Designing a minibinder against a peptidase M15C domain-containing protein

This site on a peptidase M15C domain-containing protein from Micrococcaceae is built mostly of loops, with exposed backbone groups among hydrophobic and charged side chains. A binder has to cover the greasy patches while replacing the hydrogen bonds that any newly buried polar group once made with water.

The target sequence, possibly one domain of the protein, is: MNRIETVSAQQLPYTFRPGCPVAVRDLAEVTFDHLGFNGAQHEGRIIVHQAIAGAFLEAMAAARDLGFPIRQAVPIDDAAFRGDDEASMAADNSSGFNYRTIAGTDTVSMHALGLAVDINPVLNPYLAHDGVWYPEATHIERVTRPGVFTSDHPLTAAFIELGFEWGGSWDRPDYHHFQWAGPLPGPRYLRPGAPQ

The starting minibinder, 91 residues long, is: MYILELFEPGRPELVLRARFELTEEDLRAIGEIAERHEESGDDDAVRLDVAEWLRENLPEDTESDAEEIAEWLKANGVTLEDLLEIAEAVR

Structure prediction before any mutation:
Amino acid sequence: MNRIETVSAQQLPYTFRPGCPVAVRDLAEVTFDHLGFNGAQHEGRIIVHQAIAGAFLEAMAAARDLGFPIRQAVPIDDAAFRGDDEASMAADNSSGFNYRTIAGTDTVSMHALGLAVDINPVLNPYLAHDGVWYPEATHIERVTRPGVFTSDHPLTAAFIELGFEWGGSWDRPDYHHFQWAGPLPGPRYLRPGAPQ
Amino acid sequence: MYILELFEPGRPELVLRARFELTEEDLRAIGEIAERHEESGDDDAVRLDVAEWLRENLPEDTESDAEEIAEWLKANGVTLEDLLEIAEAVR
């Protein structure tokens, strides 16, 4: 069943830790029905910022209505992944919130704010700054086939109309990536401090 | 203590541009600035006034001028309404 629910810290043992720029209370778990590649219906769960949860659920409803298959959407905190983005991508797993910094930097991704989702990463790889495609180079050509995003795909257009930006349009393409394109939800970073 | 972190949006990587640690007194001062703009409703004007206040009154963690801080306030979704509500929540 399609729903949006609050999250507890116990659901986030690997993707949330002290220093995260959003609070657990600012996150929501989106549960949605999706088509699999075998024609079966599955239930997916992706965690995003509460501010975009409604828009994301509408994008997933559009995916279902368009017959766009999704391989799986298992929370990245699941034992299969333990918060490991590379393991999740390699399994063609769709995912959202994950607080991690890039090693050796203070840079955070839009995923660390809960403002980005990755959909079908094997079928929709990204080009890293080192010139290598991840998780693999098998599906870099944008073709019309199930579960593949193209610039003219109706689901790509639906995400954009709902306020997302598609990473496939970037100079270094990220074909699985959709991120919030408006101002960041505010004032999520202006919060009461710890009690006395 | 309240924390205001201002990110520059990215693709997909964000850069932390400013971090301010605010007391209740700081929030009340910001709230007074916001109240001066309440009738105009001018988000850009209040962002600039708040940015000027932040730069002048809190320890500098950035070399940015007030206009840059105001643009970051905008990019981070800070509006007049937000500032009025946050200041009220301090009580």

All structures and outcomes here are computed, and none has been checked by experiment.

At the start, the binder's first two strands and their connecting loop meet target residues including Val108, Met110 and Trp170. Its N-terminus and the region around helices 3 and 4 meet the target's tail, from Leu184 to Gly193. Each variant edits the running best binder and is compared with it.

1. The edits are E5N, F7M and G77K. On the binder's first strand, Glu5 grazes target Pro21 and Tyr189 while Phe7 rests against Pro21 and Val108; binder Gly77, in a loop, shares a backbone hydrogen bond with target Leu184. The variant is predicted to bind far worse, so the starting design stays. No reliable pose emerges, and the three effects cannot be separated.

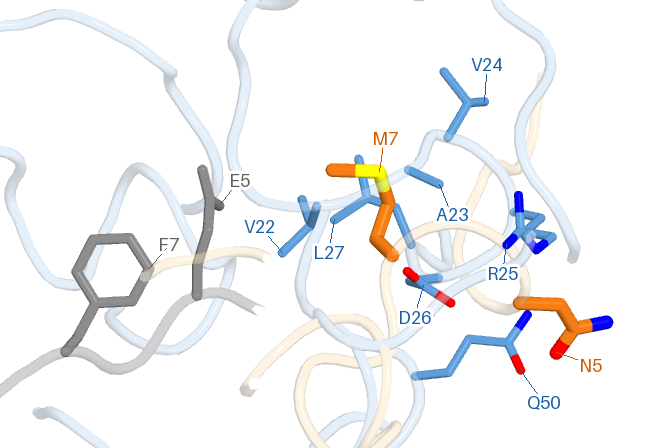
F7M and E5N overlaid on the earlier pose near target Val22 to Leu27, with old side chains gray, new ones orange and target residues blue. The close-ups each come from a single predicted structure, whose polar contacts are dashed; a bond that most other predictions lack is treated as absent in the text.

2. Next come R11S, L14M and A75R. The binder's loop residue Arg11 forms a salt bridge with target Glu165 and leans on Trp170. Binder Leu14, on strand 2, bonds to the backbone of target Val108 and touches Met110, Leu113 and Leu184, while Ala75 in helix 3 bonds to the backbone of target Leu184. Predicted binding is reduced, and the edits are dropped. The placement is too uncertain to show why.

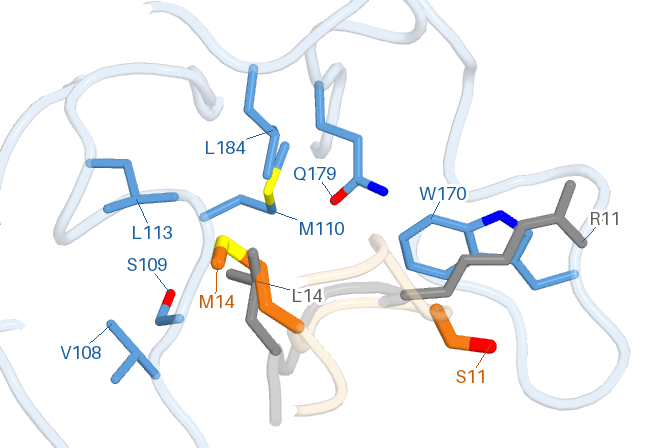
L14M and R11S beside target Val108, Met110, Leu113 and Trp170.

3. This variant combines R11G, L14A and D82Q. It replaces the binder's salt-bridging Arg11 and extensively packed Leu14, plus Asp82 in helix 4, which lies against target Pro187. It comes out far ahead in the prediction and becomes the running best. The backbone of binder Gly11 takes over from Gly10 in bonding to target Gln179, Ala14 keeps the bond to target Val108, and Gln82 meets target Gly186. Binder Leu16 and Asn76 gain backbone bonds to target Asp106 and Gly186, respectively. Smaller side chains may let the backbones pair well enough to outweigh the lost packing and salt bridge, though no edit is tested alone.

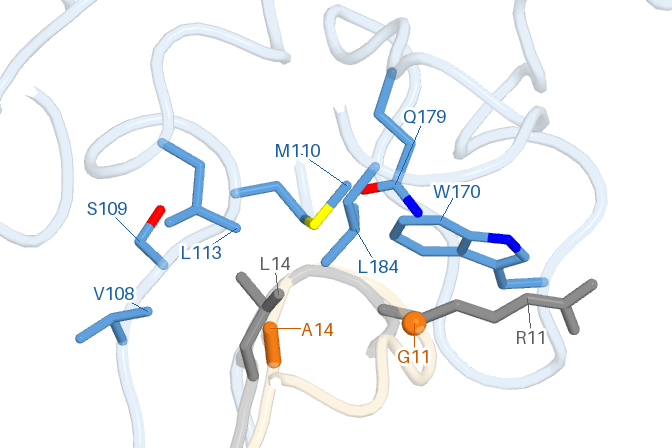
L14A and R11G beside target Val108, Met110, Trp170 and Gln179.

4. I3H, P9V and L16P all fall in the binder's strands. Ile3 has a backbone bond to target Tyr189, Pro9 sits against target Met110 and Leu184, and Leu16 both touches target Asp106 and bonds to its backbone. Predicted binding is improved, and all three edits carry forward. His3 only brushes the target's tail, Val9 keeps the same partners, and Pro16 stays against Asp106 without the bond, consistent with proline lacking an amide hydrogen. Binder Phe7 trades target Val108 for Leu113 and Leu184, and binder Leu27 reaches target Leu190. Better hydrophobic packing may compensate for the lost hydrogen bonds.

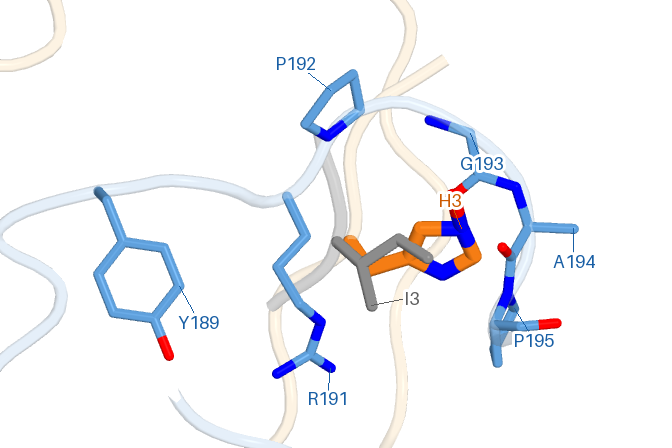
I3H beside target Tyr189, Arg191 and Pro192.

5. K74E, G77D and Q82R alter the binder's charges. Lys74 lightly touches target Pro183, Gly77 bonds to the backbone of target Leu184, and Gln82 skims target Gly186 to Arg188. The variant is predicted to bind much more weakly and is discarded. Glu74 has no stable partner, Arg82 remains marginal, and Asp77 meets target Pro183 but loses the backbone bond. Glycine may allow a loop shape that aspartate adopts less easily.

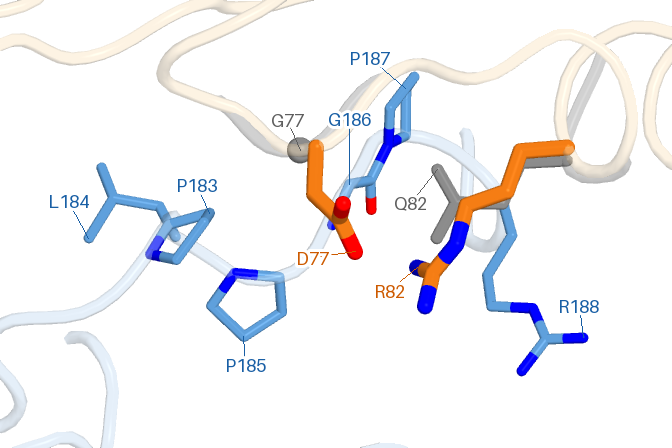
Q82R and G77D along target Pro183 to Arg188.

6. Here the edits are M1F, Y2L, L27N and N76M. Binder Met1 bonds to the backbone of target Gly193, Tyr2 lies along target Leu190 to Pro192, Leu27 in helix 1 touches target Leu190, and Asn76 grazes target Leu184 to Pro187. The combination falls far behind in the prediction and is dropped. It has no dependable pose, although weaker packing along the tail is a plausible cause.

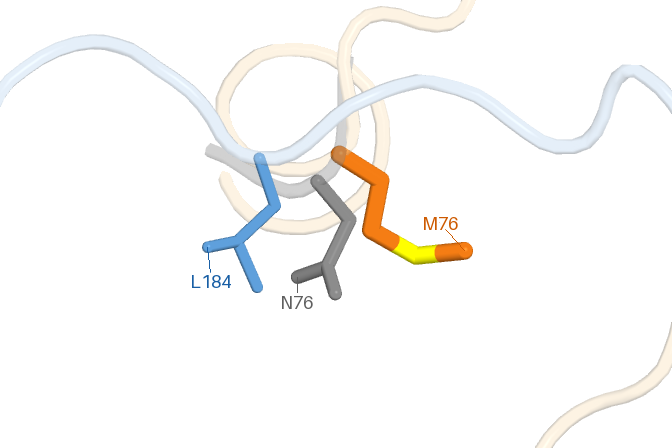
N76M overlaid on the earlier pose, with target Leu184.

7. A14M, P16L and Q82E come together. Binder Ala14 pairs its backbone with target Val108, Pro16 rests on target Asp106, and Gln82 lightly contacts the target's tail. Predicted binding is greatly reduced, leaving the running best in place. The new contacts are uncertain, but methionine may crowd a backbone pairing that has settled around alanine.

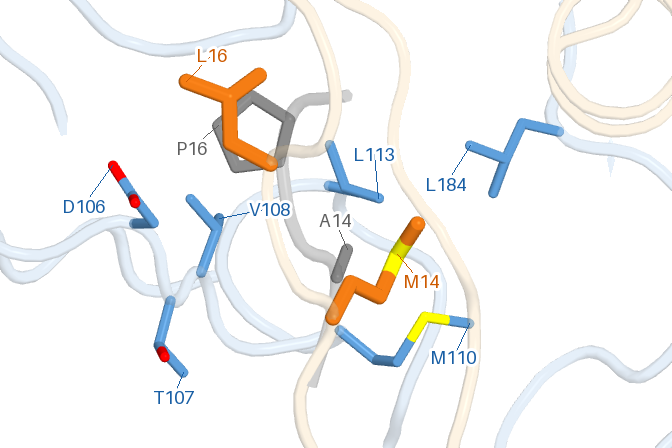
A14M and P16L beside target Asp106, Val108 and Met110.

8. This set is E13L, R17K, L58F and W72L. Glu13 on the binder's second strand lies against target Ile102 and Thr107, whereas binder Arg17, Leu58 and Trp72 have no lasting target contact. The variant is predicted to bind more tightly, and all four edits join the running best. Leu13 keeps the same neighbours, and the other three remain off the interface. Binder Arg19 gains contact with target Asp106 as binder Leu27 leaves target Leu190. Leucine probably suits the isoleucine and the threonine methyl better than a carboxylate does, but the other edits could contribute through the fold.

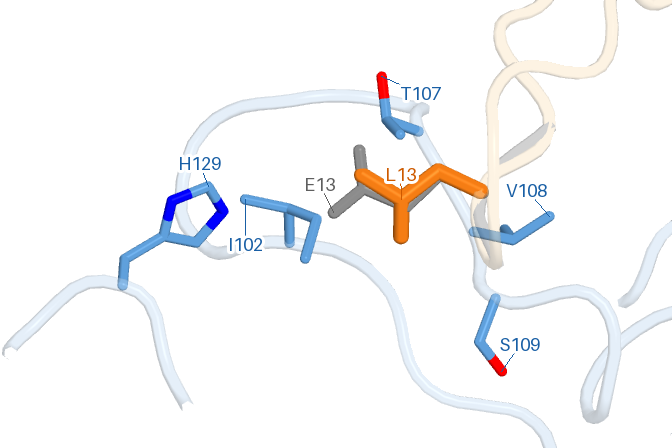
E13L beside target Ile102, Thr107 and His129.

9. The edits are P12A, P16V and N76Y. Binder Pro12 bonds to the backbone of target Met110 and rests on Trp170, Pro16 touches target Asp106, and Asn76 has a backbone bond to target Gly186. The variant comes out far behind in the prediction and is set aside. The binder shifts: Ala12 grazes target Ala80, Tyr76 bonds to target Ala91, and Val16 has no regular partner. Binder Phe7 and Gly77 both lose target Leu184. Removing two prolines may loosen the binding surface, or tyrosine may not fit the original pose.

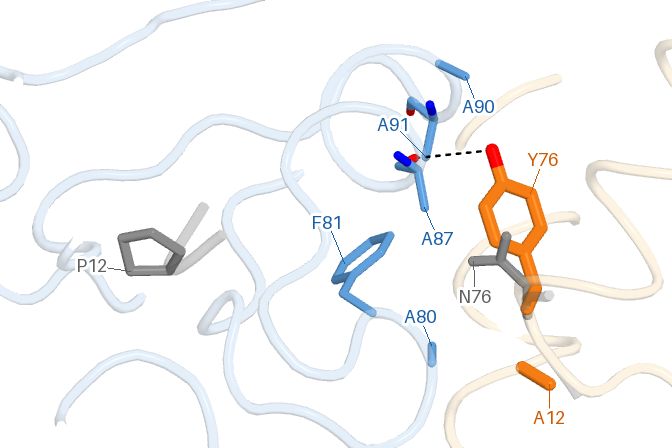
N76Y and P12A near target Ala80, Phe81 and Ala91, with the old binder overlaid on the new pose.

10. G11R, P16L and L72W each restore a starting residue. Binder Gly11 bonds to target Gln179, Pro16 meets target Asp106, and Leu72 is off the interface. Predicted binding is sharply reduced, so none is kept. No trustworthy pose is found. The result suggests that at least one of the replaced residues matters, without showing which.

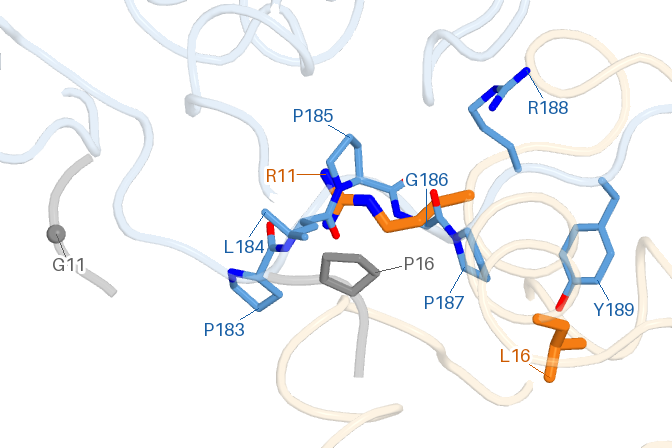
G11R and P16L overlaid on the earlier pose, with target Pro183 to Tyr189.

11. This variant carries L4V, G11W, P16K and I86N. Binder Leu4 contacts target Pro187 and Tyr189, and Ile86 in helix 4 shares that tyrosine; Gly11 and Pro16 meet target Gln179 and Asp106. It is predicted to bind far worse and is dropped. Trp11 reaches target Trp170 and Arg172 but loses the Gln179 bond. Lys16 gains a backbone bond to target Asp106, while binder Arg19 loses its salt bridge there. Val4 keeps only Tyr189, and Asn86 merely brushes Pro187. The added contacts apparently cannot repay these losses.

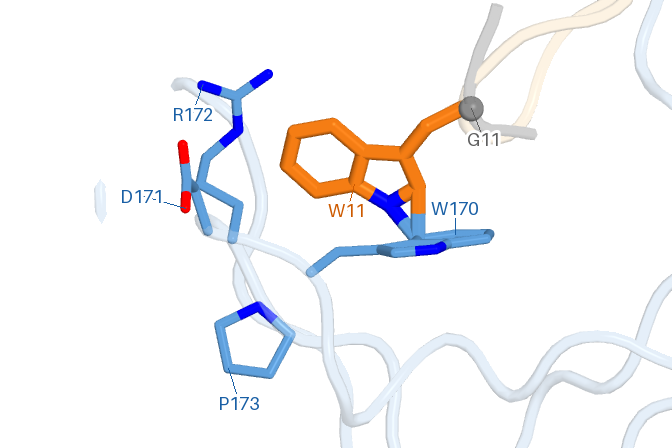
G11W beside target Trp170 to Pro173.

12. Next are Y2L, L13N and A89E. Binder Tyr2 spans target Tyr189 to Pro192, Leu13 covers target Ile102 and Thr107, and Ala89 just reaches target Arg191. The prediction puts this variant far behind, and the running best stands. With no clear pose, one can only infer that losing the aromatic ring or making position 13 polar costs useful packing.

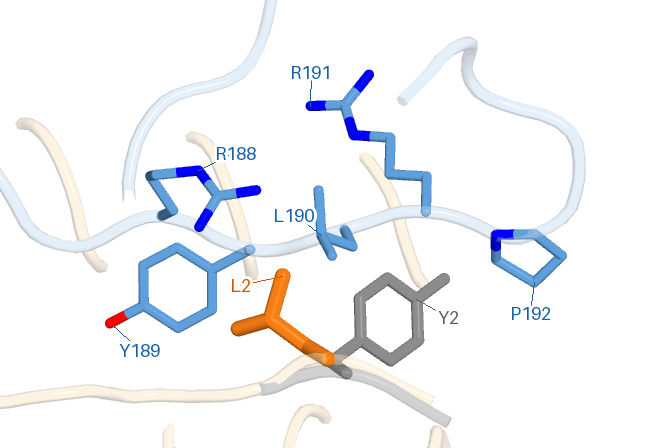
Y2L overlaid on the earlier pose, along target Arg188 to Pro192.

13. F7V, N76I and L83M are combined. Binder Phe7 sits among target Pro21, Leu113 and Leu184, Asn76 bonds to target Gly186, and Leu83 skims target Tyr189. Much weaker binding is predicted, and the edits are discarded. The binder cannot be placed reliably. Valine may be too short to bridge the phenylalanine's partners, and branched isoleucine may disturb the end of helix 3.

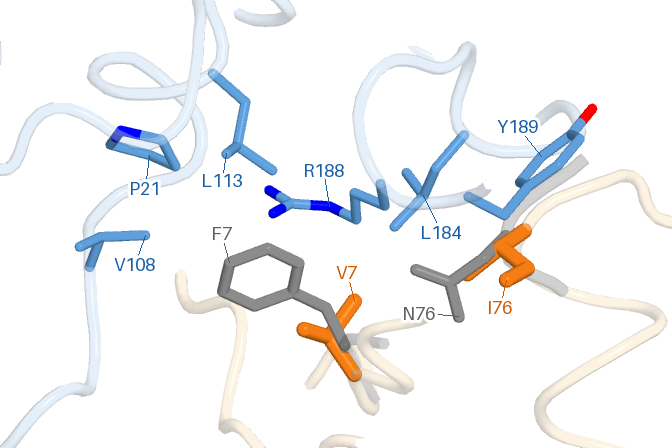
N76I and F7V with target Pro21, Leu113 and Leu184.

14. The edits are A14R, R19M and A75L. Binder Ala14 and Ala75 make backbone bonds to target Val108 and Leu184, respectively, and Arg19 forms the salt bridge with target Asp106. The variant is predicted to bind far worse and goes no further. Its contacts are unresolved; crowding at either alanine and loss of the charge pair are both reasonable explanations.

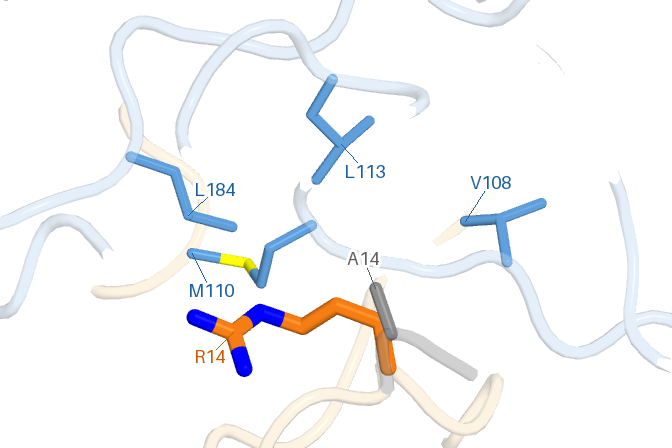
A14R beside target Val108, Met110, Leu113 and Leu184.

15. E5R, L22F and L83I follow. Binder Glu5 grazes target Pro21 and Pro187, while Leu22 and Leu83 each brush target Tyr189. Predicted binding is greatly reduced, and nothing carries forward. There is no convincing pose, and such light original contacts do not explain the loss.

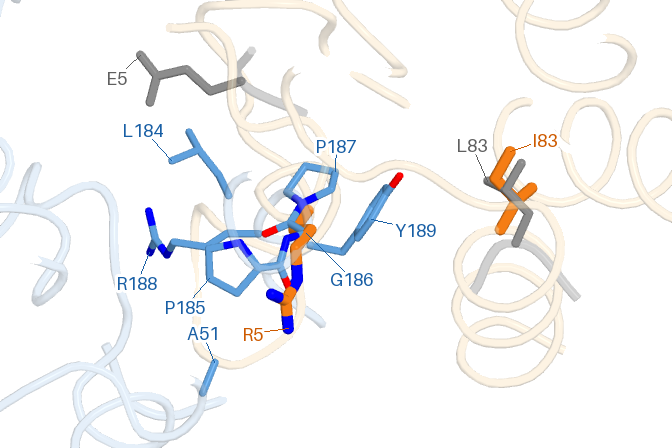
E5R and L83I overlaid on the earlier pose, with target Ala51 and Leu184 to Tyr189.

16. This variant has V9D, G11S and A14M. Binder Val9 lies against target Met110 and Leu184, while Gly11 and Ala14 bond to target Gln179 and Val108. It lands far behind in the prediction and is dropped. No pose is dependable. Burying aspartate against hydrophobic residues would probably be costly, and the other edits add bulk where the binder's backbone approaches closely.

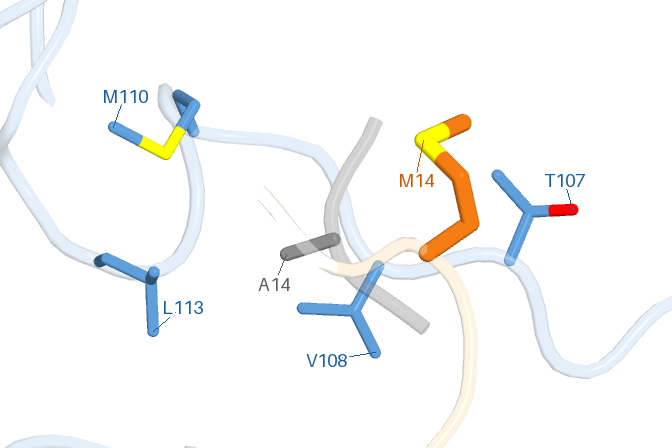
A14M beside target Thr107, Val108, Met110 and Leu113.

17. Here the set is F7E, R19K and I86S. Binder Phe7 contacts target Pro21, Leu113 and Leu184, Arg19 pairs with target Asp106, and Ile86 leans on target Tyr189. The variant is predicted to bind much more weakly, so the running best remains. Its placement is uncertain. Lysine preserves the charge, making the two hydrophobic-to-polar edits the likelier causes.

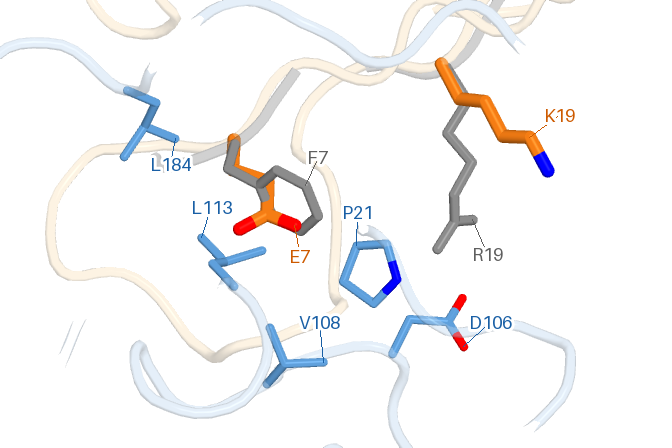
F7E and R19K overlaid on the earlier pose, with target Pro21, Asp106, Leu113 and Leu184.

18. The edits are G11A, L13Q and V78P. Binder Gly11 bonds to target Gln179, Leu13 covers target Ile102 and Thr107, and the loop residue Val78 touches target Pro187. Predicted binding is far worse, and the edits are dropped. No reliable contacts can be read. Alanine and proline may restrict their loops, while glutamine may suit the nonpolar patch less well.

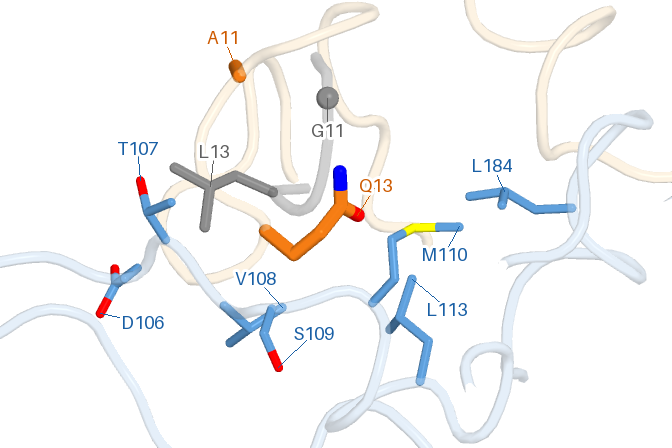
L13Q and G11A overlaid on the earlier pose, with target Asp106 to Met110.

The best design overall is variant 8, which carries I3H, P9V, R11G, E13L, L14A, L16P, R17K, L58F, W72L and D82Q. It is predicted to bind far better than the start, with a confidently modelled interface.

Its sequence is: MYHLELFEVGGPLAVPKARFELTEEDLRAIGEIAERHEESGDDDAVRLDVAEWLRENFPEDTESDAEEIAELLKANGVTLEQLLEIAEAVR

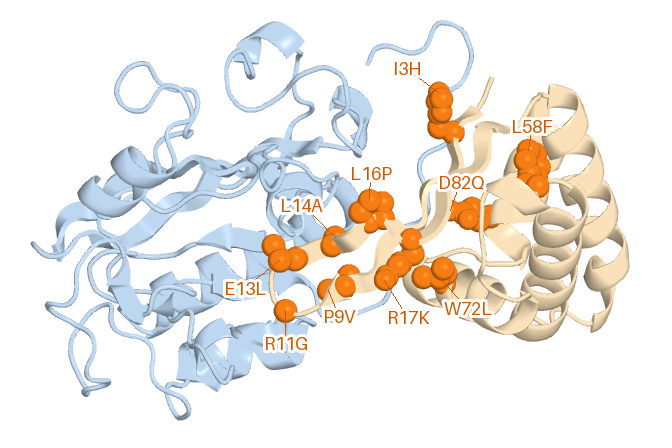
The whole final complex, with the target pale blue, the binder pale orange and side chains that differ from the start as orange spheres.

The predictions favor a binder that offers this target its backbone. Binder Gly11, Pro12 and Ala14 bond to target Gln179, Met110 and Val108, while binder Ala75, Asn76 and Gly77 hold the target backbone at Leu184 and Gly186. Glycine at 11 and 77 and alanine at 14 and 75 appear to suit these close approaches.

Around those bonds, the predictions favor hydrophobic cover: binder Phe7 and Val9 around target Leu184, Leu13 against target Ile102 and Thr107, and Tyr2, Leu4, Leu27, Val78 and Ile86 along the target's tail. Target Asp106 is met by binder Pro16 and the positive charge of Arg19.

They disfavor adding bulk at the small binder positions, putting polar or charged residues at 7, 9, 13 or 86, and replacing Tyr2, Pro12, Pro16 or Asn76. Because every variant combines edits, these preferences are inferred from patterns, with the most repeated support at binder positions 11, 14 and 16.